# Editing an antibody Fv against a putative TonB box-like protein

Target, a putative TonB box-like protein: MFYRHYKGNDYYVLGVVKQGVNPEKAKGYLSATHTETGHVQPVFLYENGFHANIDDSLILYIDTQGNYWLRPEEMFFEYVEVDGQSVRRFTPFNPRTMGGN

Starting Fv, with VH and VL each numbered sequentially: VH: QVQLQQSGPELVRPGVSVKISCKGSGHPSEHEFLHWVRQSHVKSLEWIGVINLEEGGANYNQRFKGKATMTVDKSSSTAYLELARLTSEDSAIYYCSRTSYGGRSIETYWGQGTTLTVSS VL: DIMLTQSPLSLPVSLGDQASISCRSSQGLWEYYGNFDVEWYLQKPGQSPKLLIYKTSNRASGVPDRFSGSGSGTDFILKISRVEAEDLGVYYCFQNVSKNSTFGGGTKLEIK

Nothing here was tested in an assay: all structures and effects on binding are a model's predictions.

## 1. What does VL p.Ser98Gly do?

In the starting design, the initial baseline, VL Ser98 in CDR-L3 hydrogen-bonds through its backbone to target His39. Predicted affinity is about the same after the edit. Glycine keeps that bond, which needs no side chain.

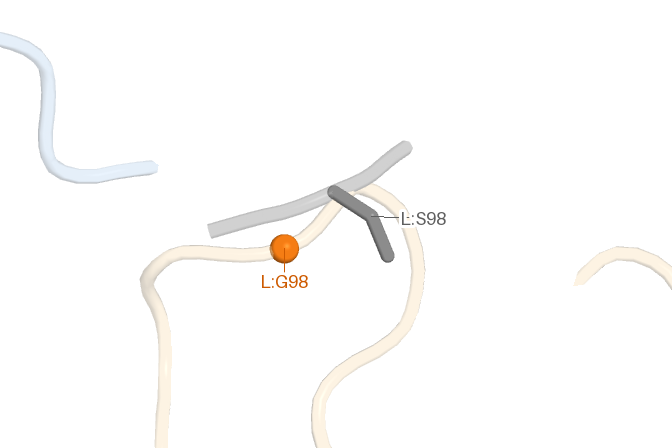
VL p.Ser98Gly, with no target residue close enough to draw; close-ups show old side chains in gray, new ones in orange and target residues in blue. Here and below, any dashes link polar atoms that lie close in one sampled model; the text goes by what most predictions agree on, which may be fewer bonds.

## 2. How does VL p.Asn96Ile fare?

VL Asn96 in CDR-L3 hydrogen-bonds to the backbones of target Gly38 and Val40 and rests against His39. The design is predicted to bind about as tightly as the baseline. Isoleucine only packs against Val40, so nonpolar contact may offset the lost bonds.

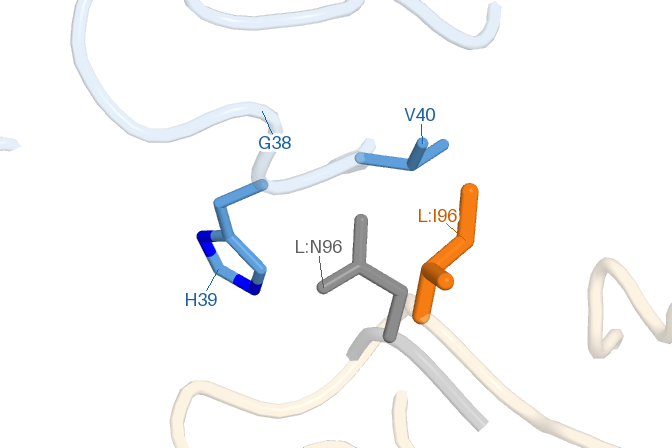
VL p.Asn96Ile beside target Gly38, His39 and Val40.

## 3. What comes of VH p.Pro28Leu/VL p.Tyr33Trp?

The backbone of VH Pro28 in CDR-H1 hydrogen-bonds to target Lys7, while VL Tyr33 in CDR-L1 lies against target Pro42 and Phe44. Predicted affinity hardly moves. Leucine retains the backbone bond, and tryptophan meets target Tyr29 and Phe44, apparently an even exchange of ring contacts.

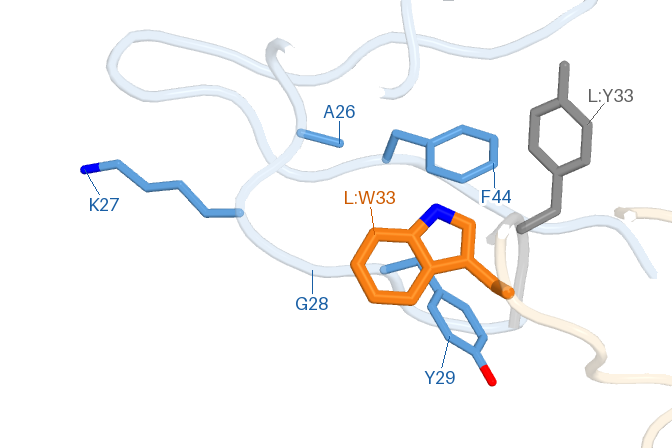
VL p.Tyr33Trp near target Tyr29 and Phe44, with the old binder laid onto the new pose.

## 4. What happens with VL p.Asp37Asn?

VL Asp37 in CDR-L1 sits against target Val40. The edit is predicted to leave binding essentially unchanged. The similarly shaped asparagine keeps the contact, suggesting the charge is unimportant.

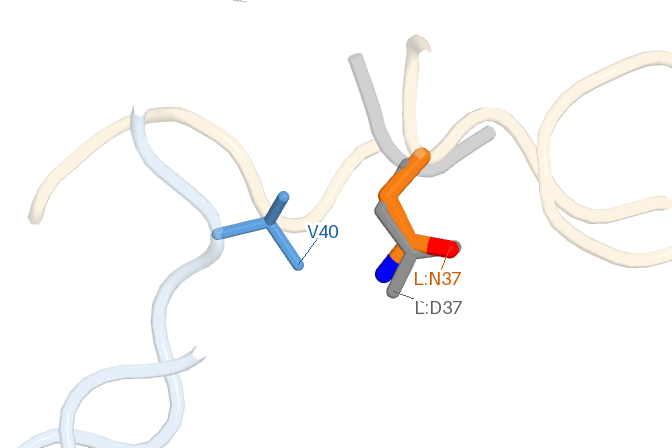
VL p.Asp37Asn beside target Val40.

## 5. What follows from VH p.Glu54Tyr/VL p.Asn96Gly?

VH Glu54 in CDR-H2 hydrogen-bonds to target Tyr6 and forms a salt bridge with Lys7; VL Asn96 lies along target Gly38 to Val40. This design is expected to be a weaker binder, and it yields no reliable pose. Since position 96 tolerates isoleucine, the lost acid at 54 is a plausible cause, though glycine could also loosen CDR-L3.

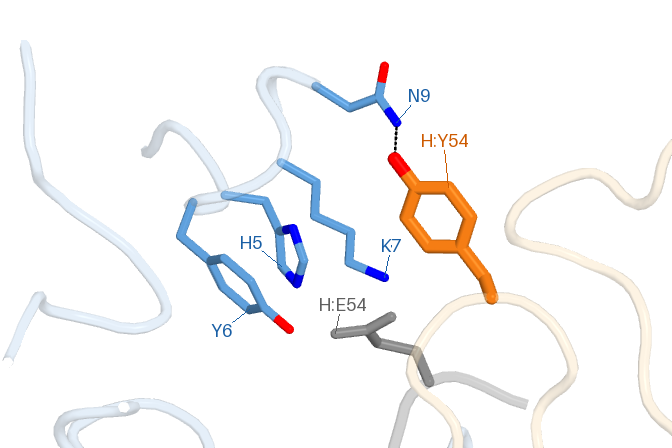
VH p.Glu54Tyr near target His5, Tyr6, Lys7 and Asn9.

## 6. How does VH p.Phe33Tyr/VH p.Gly57Ser compare?

VH Phe33 in CDR-H1 contacts target Thr33, Thr35, Gly38 and Trp69, and VH Gly57 in CDR-H2 grazes target Glu36. Predicted affinity stays level. Tyrosine hydrogen-bonds to the Thr35 backbone but leaves Trp69, and serine bonds to Glu36. The new bonds may merely repay the cost of removing water from polar groups.

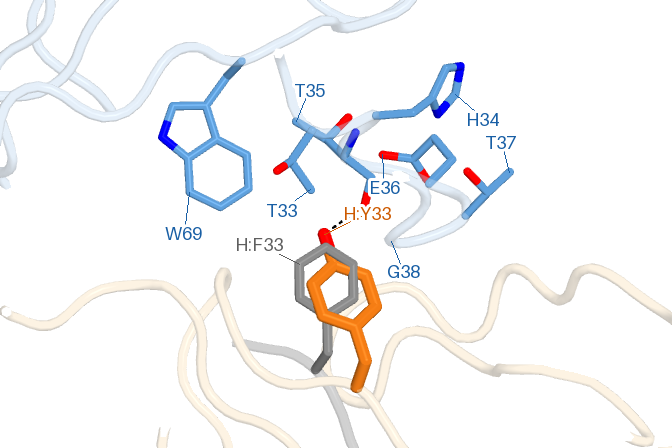
VH p.Phe33Tyr beside target Thr33 to Gly38 and Trp69.

## 7. What does VL p.Tyr33Asp/VL p.Ser98Gly do?

VL Tyr33 rests on target Pro42 and Phe44, and the VL Ser98 backbone bonds to target His39. The design is expected to bind much like the baseline. Aspartate only brushes target Tyr29 and glycine only brushes His39, so neither original contact seems essential.

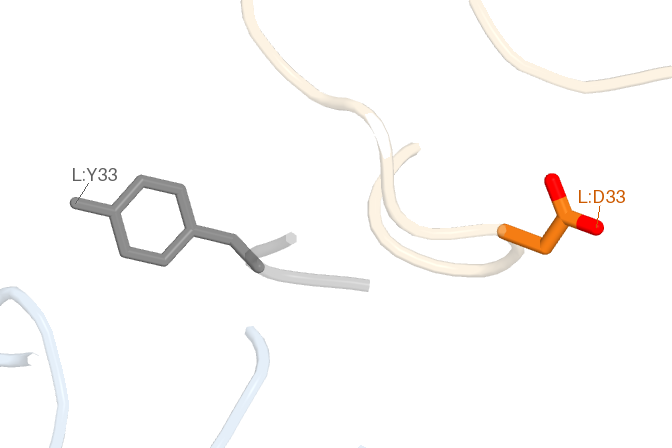
VL p.Tyr33Asp, with the old binder laid onto the new pose and no target residue close enough to draw.

## 8. What is the effect of VH p.Glu30Trp/VH p.Phe33Ile?

VH Glu30 in CDR-H1 sits against target His5 and hydrogen-bonds to Asn9 and Tyr11; VH Phe33 contacts target Thr35, Trp69 and their neighbors. Predicted affinity is probably lower. No dependable pose emerges. Tryptophan may fit the polar site poorly, but isoleucine could share the blame.

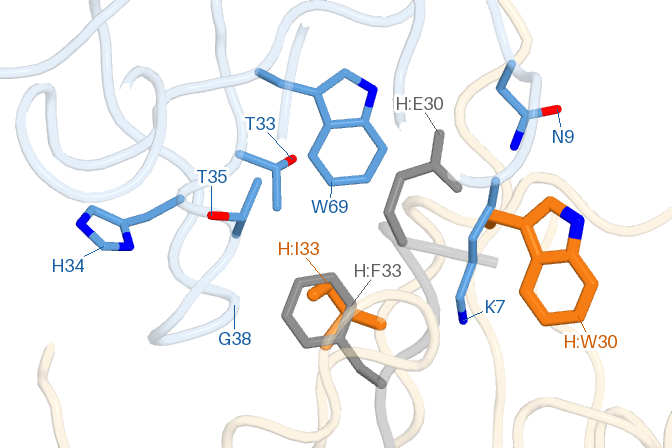
VH p.Glu30Trp/VH p.Phe33Ile near target Lys7, Asn9, Thr35 and Trp69.

## 9. How does VH p.Glu55Asp/VL p.Lys99Leu fare?

VH Glu55 in CDR-H2 forms salt bridges with target Arg71 and Arg89 and touches Met75. The backbone of VL Lys99 in CDR-L3 bonds to target His39. The design is predicted to bind far more tightly and becomes the baseline.

Asp55 keeps Arg71 and Met75, although it lies near the like-charged target Glu36, and Leu99 just skims His39. VH Glu54 trades its salt bridge with target Lys7 for one with Arg71 and settles against His5 and Tyr6. The shorter acid may let CDR-H2 seat better, but the edits' contributions cannot be separated.

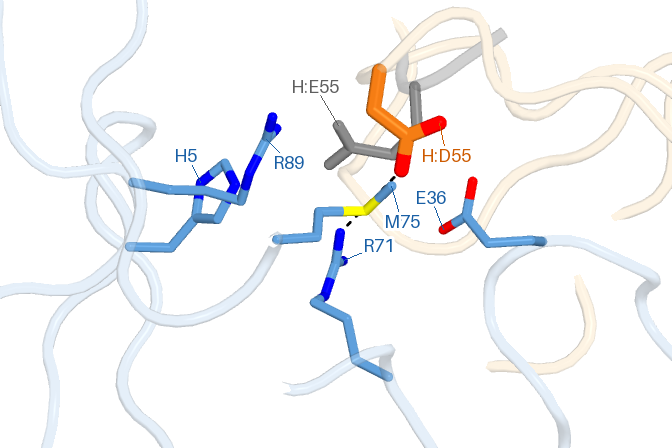
VH p.Glu55Asp near target Glu36, Arg71, Met75 and Arg89.

## 10. What comes of VH p.Glu30Lys/VL p.Tyr33Glu?

VH Glu30 still engages target His5, Asn9 and Tyr11, and VL Tyr33 touches target Pro42. The pair is predicted to impair binding severely, and the pose becomes uncertain. VL position 33 accepted an acid earlier, which casts suspicion on Lys30: it cannot accept hydrogen bonds and brings positive charge near target Lys7 and Arg71.

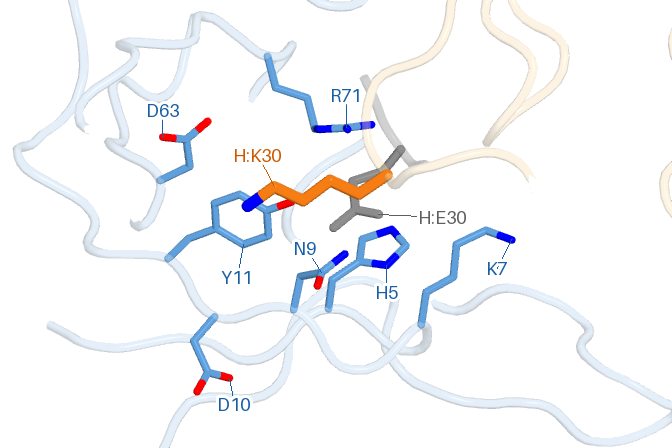
VH p.Glu30Lys near target His5, Lys7, Asn9, Tyr11 and Arg71, with the variant laid onto the earlier pose.

## 11. What happens with VH p.Gly57Ala/VH p.Gly102Asn?

VH Gly57 grazes target Glu36, and VH Gly102 in CDR-H3 grazes target Asp63, Gln65 and Asn67. The design is predicted to bind more weakly. Alanine presses against Glu36 and asparagine skims Gln65, while VH Glu54 loses its packing with target His5 and Tyr6. A shift in CDR-H2 may be responsible, but the contacts do not settle it.

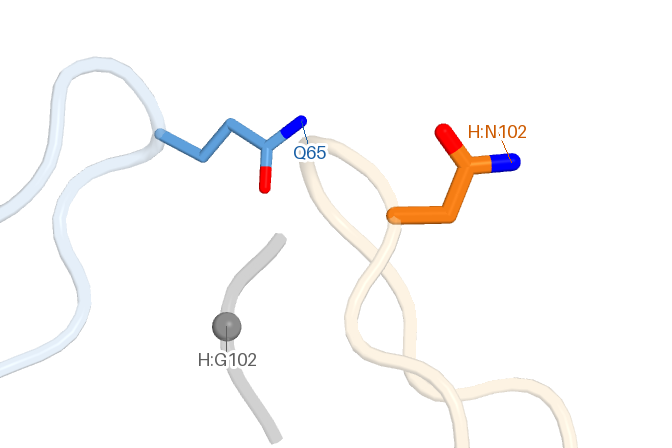
VH p.Gly102Asn near target Gln65, with the old binder laid onto the new pose.

## 12. What does VH p.Phe33Leu do?

VH Phe33 now lies against target Thr35, Gly38 and Trp69. The edit is predicted to improve binding and is carried forward. Leucine contacts target Glu36 and Thr37 instead, while VH His31 gains packing with Thr35 and VH Asn52 with Glu36. A smaller side chain than phenylalanine or tyrosine may let this target loop nestle closer.

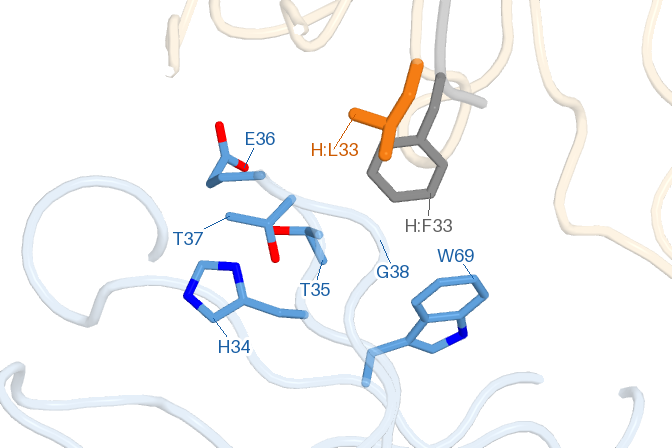
VH p.Phe33Leu beside target His34 to Gly38 and Trp69.

## 13. How does VH p.Asn52Glu/VL p.Tyr32Ser compare?

VH Asn52 in CDR-H2 hydrogen-bonds to target Glu36 and the Thr35 backbone; VL Tyr32 in CDR-L1 has only glancing contact with target Pro42. Predicted affinity is much lower. Glu52 loses the bonds and puts a negative charge against Glu36, while Ser32 makes no lasting contact. Replacing a hydrogen-bond donor with a repelling acid is the likelier cause.

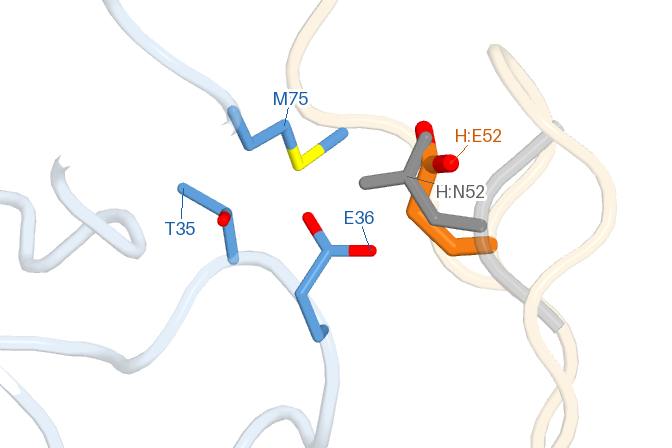
VH p.Asn52Glu near target Thr35, Glu36 and Met75.

## 14. What is the effect of VL p.Glu31Arg?

VL Glu31 in CDR-L1 has no persistent contact with the target. Predicted binding is about the same. Arginine also stays clear, which probably explains why reversing the charge matters so little.

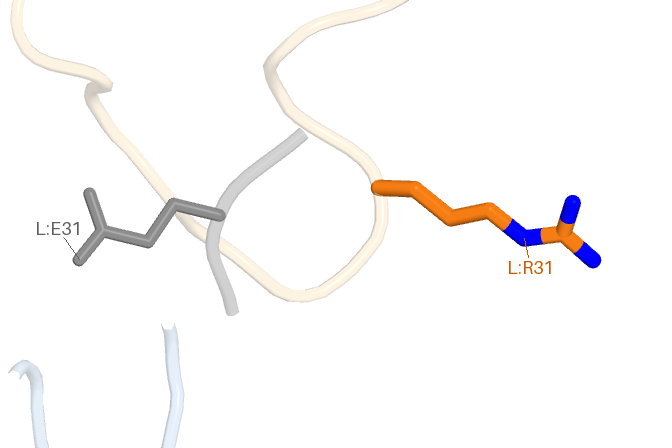
VL p.Glu31Arg, with the old binder laid onto the new pose and no target residue close enough to draw.

## 15. What follows from VH p.Asn59Arg/VH p.Tyr101Ser?

VH Asn59 in CDR-H2 hydrogen-bonds to the backbone of target Glu36, and VH Tyr101 in CDR-H3 packs against target Gly38 and Trp69. The design is expected to be a far weaker binder. Arginine touches target Thr37 without the bond, and serine scarcely reaches Asn67 and Trp69. Losing the bond, the aromatic packing or both could explain the drop.

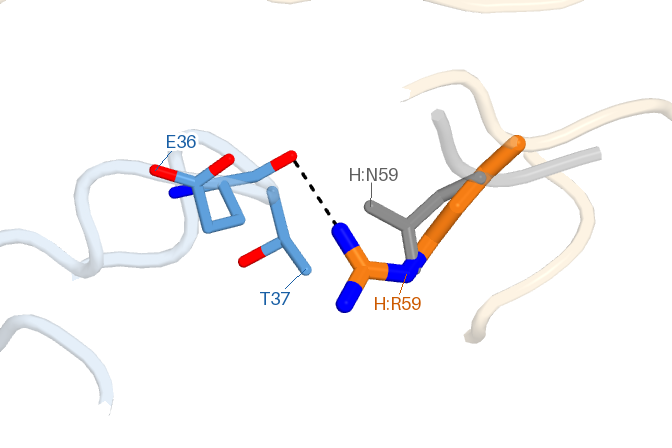
VH p.Asn59Arg beside target Glu36 and Thr37.

## 16. How does VH p.Glu54Asp/VH p.Gly102Pro fare?

VH Glu54 now hydrogen-bonds to target His5 and Tyr6 and forms salt bridges with Arg71 and Arg89. VH Gly102 brushes target Gln65 and Asn67. Predicted affinity is higher, and both edits join the baseline.

Asp54 keeps Tyr6 and Arg89 and pairs with target Lys7. Pro102 makes no lasting contact, but neighboring VH Tyr101 gains packing with target Thr33. The shorter acid may suit this basic patch, or proline may stiffen CDR-H3 in a useful shape; neither edit is tested alone.

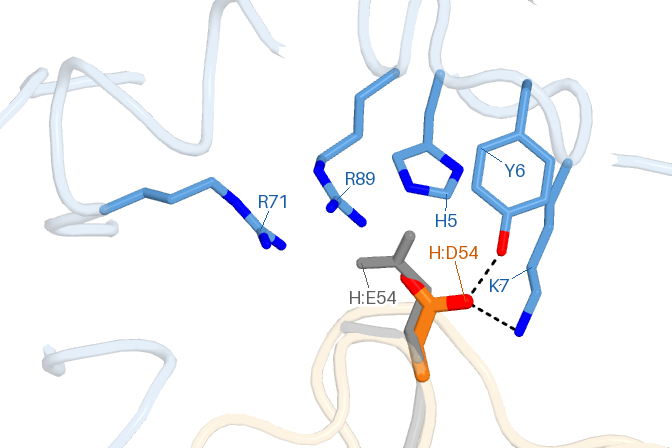
VH p.Glu54Asp among target His5, Tyr6, Lys7, Arg71 and Arg89.

## 17. What happens with VL p.Asn96Gln?

VL Asn96 hydrogen-bonds to target His39 and the Gly38 backbone. The design is predicted to bind about as well as the baseline. Glutamine only grazes those residues, again suggesting that the bonds are dispensable.

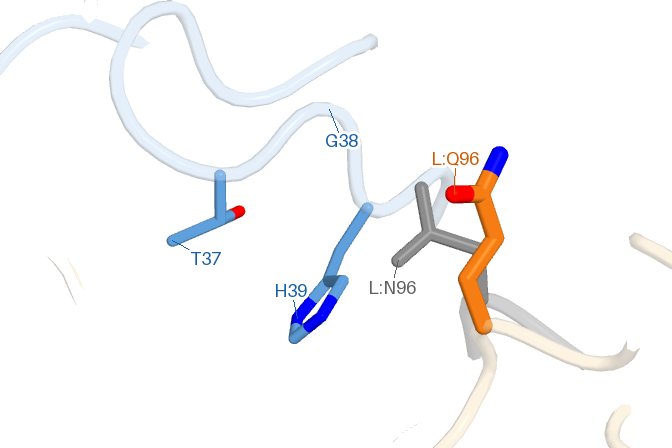
VL p.Asn96Gln near target Thr37, Gly38 and His39.

## 18. What comes of VH p.Glu30Phe/VL p.Leu99Ser?

VH Glu30 engages target His5, Asn9 and Tyr11 and bonds through its backbone to Arg71; VL Leu99 skims target His39. The design is predicted to bind far more weakly, with no trustworthy pose. Phenylalanine cannot replace the acid's hydrogen bonds. Every design lacking Glu30 loses a reliable pose, which implicates that residue, although each carries a second edit.

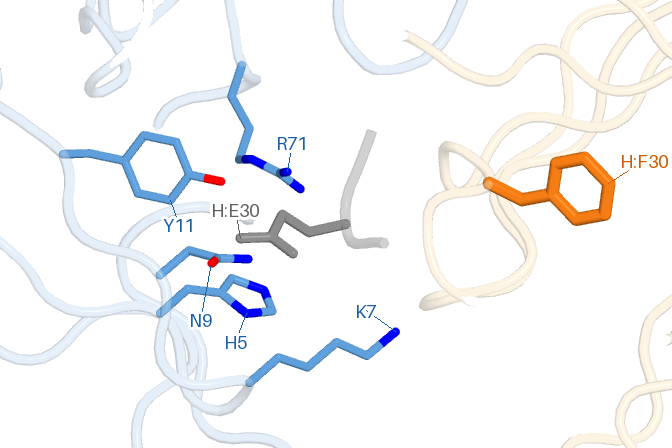
VH p.Glu30Phe near target His5, Asn9, Tyr11 and Arg71, with the variant laid onto the earlier pose.

## Which design is best, and what does this target want?

Design 16 is the best, with a confidently modelled interface and a predicted affinity far above that of the starting Fv. It carries VH p.Phe33Leu/VH p.Glu54Asp/VH p.Glu55Asp/VH p.Gly102Pro/VL p.Lys99Leu.

Final sequence: VH: QVQLQQSGPELVRPGVSVKISCKGSGHPSEHELLHWVRQSHVKSLEWIGVINLDDGGANYNQRFKGKATMTVDKSSSTAYLELARLTSEDSAIYYCSRTSYPGRSIETYWGQGTTLTVSS VL: DIMLTQSPLSLPVSLGDQASISCRSSQGLWEYYGNFDVEWYLQKPGQSPKLLIYKTSNRASGVPDRFSGSGSGTDFILKISRVEAEDLGVYYCFQNVSLNSTFGGGTKLEIK

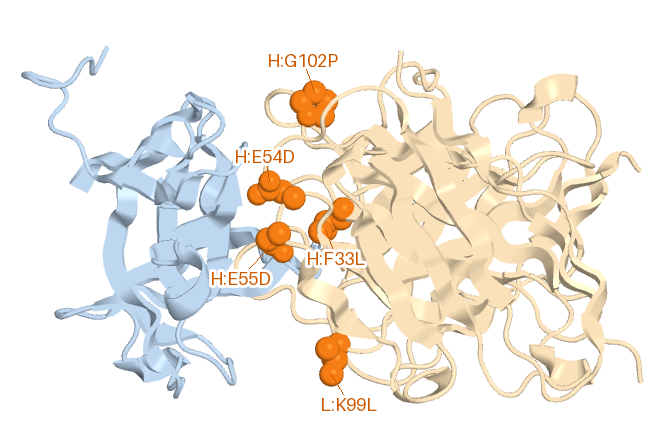
The final complex, with the target pale blue, the binder pale orange and side chains that differ from the start as orange spheres.

The predictions favor an interface carried by VH. They favor glutamate at VH 30 for target Asn9 and Tyr11, and short acids at VH 54 and 55 for target Lys7, Arg71 and Arg89. Along target Thr35 to Thr37, they favor leucine at VH 33 and neutral, hydrogen-bonding asparagines at VH 52 and 59, with an aromatic ring at VH 101 against target Trp69. Only the leucine's benefit is isolated; the other preferences, including VH Pro102 and VL Leu99, are inferred from paired edits.

VL 31, 33, 37, 96 and 98 accept changes with little predicted effect. The modelled results argue against aromatic or basic residues at VH 30, tyrosine at VH 54, an acid at VH 52 facing target Glu36, and arginine at VH 59 combined with a small residue at VH 101.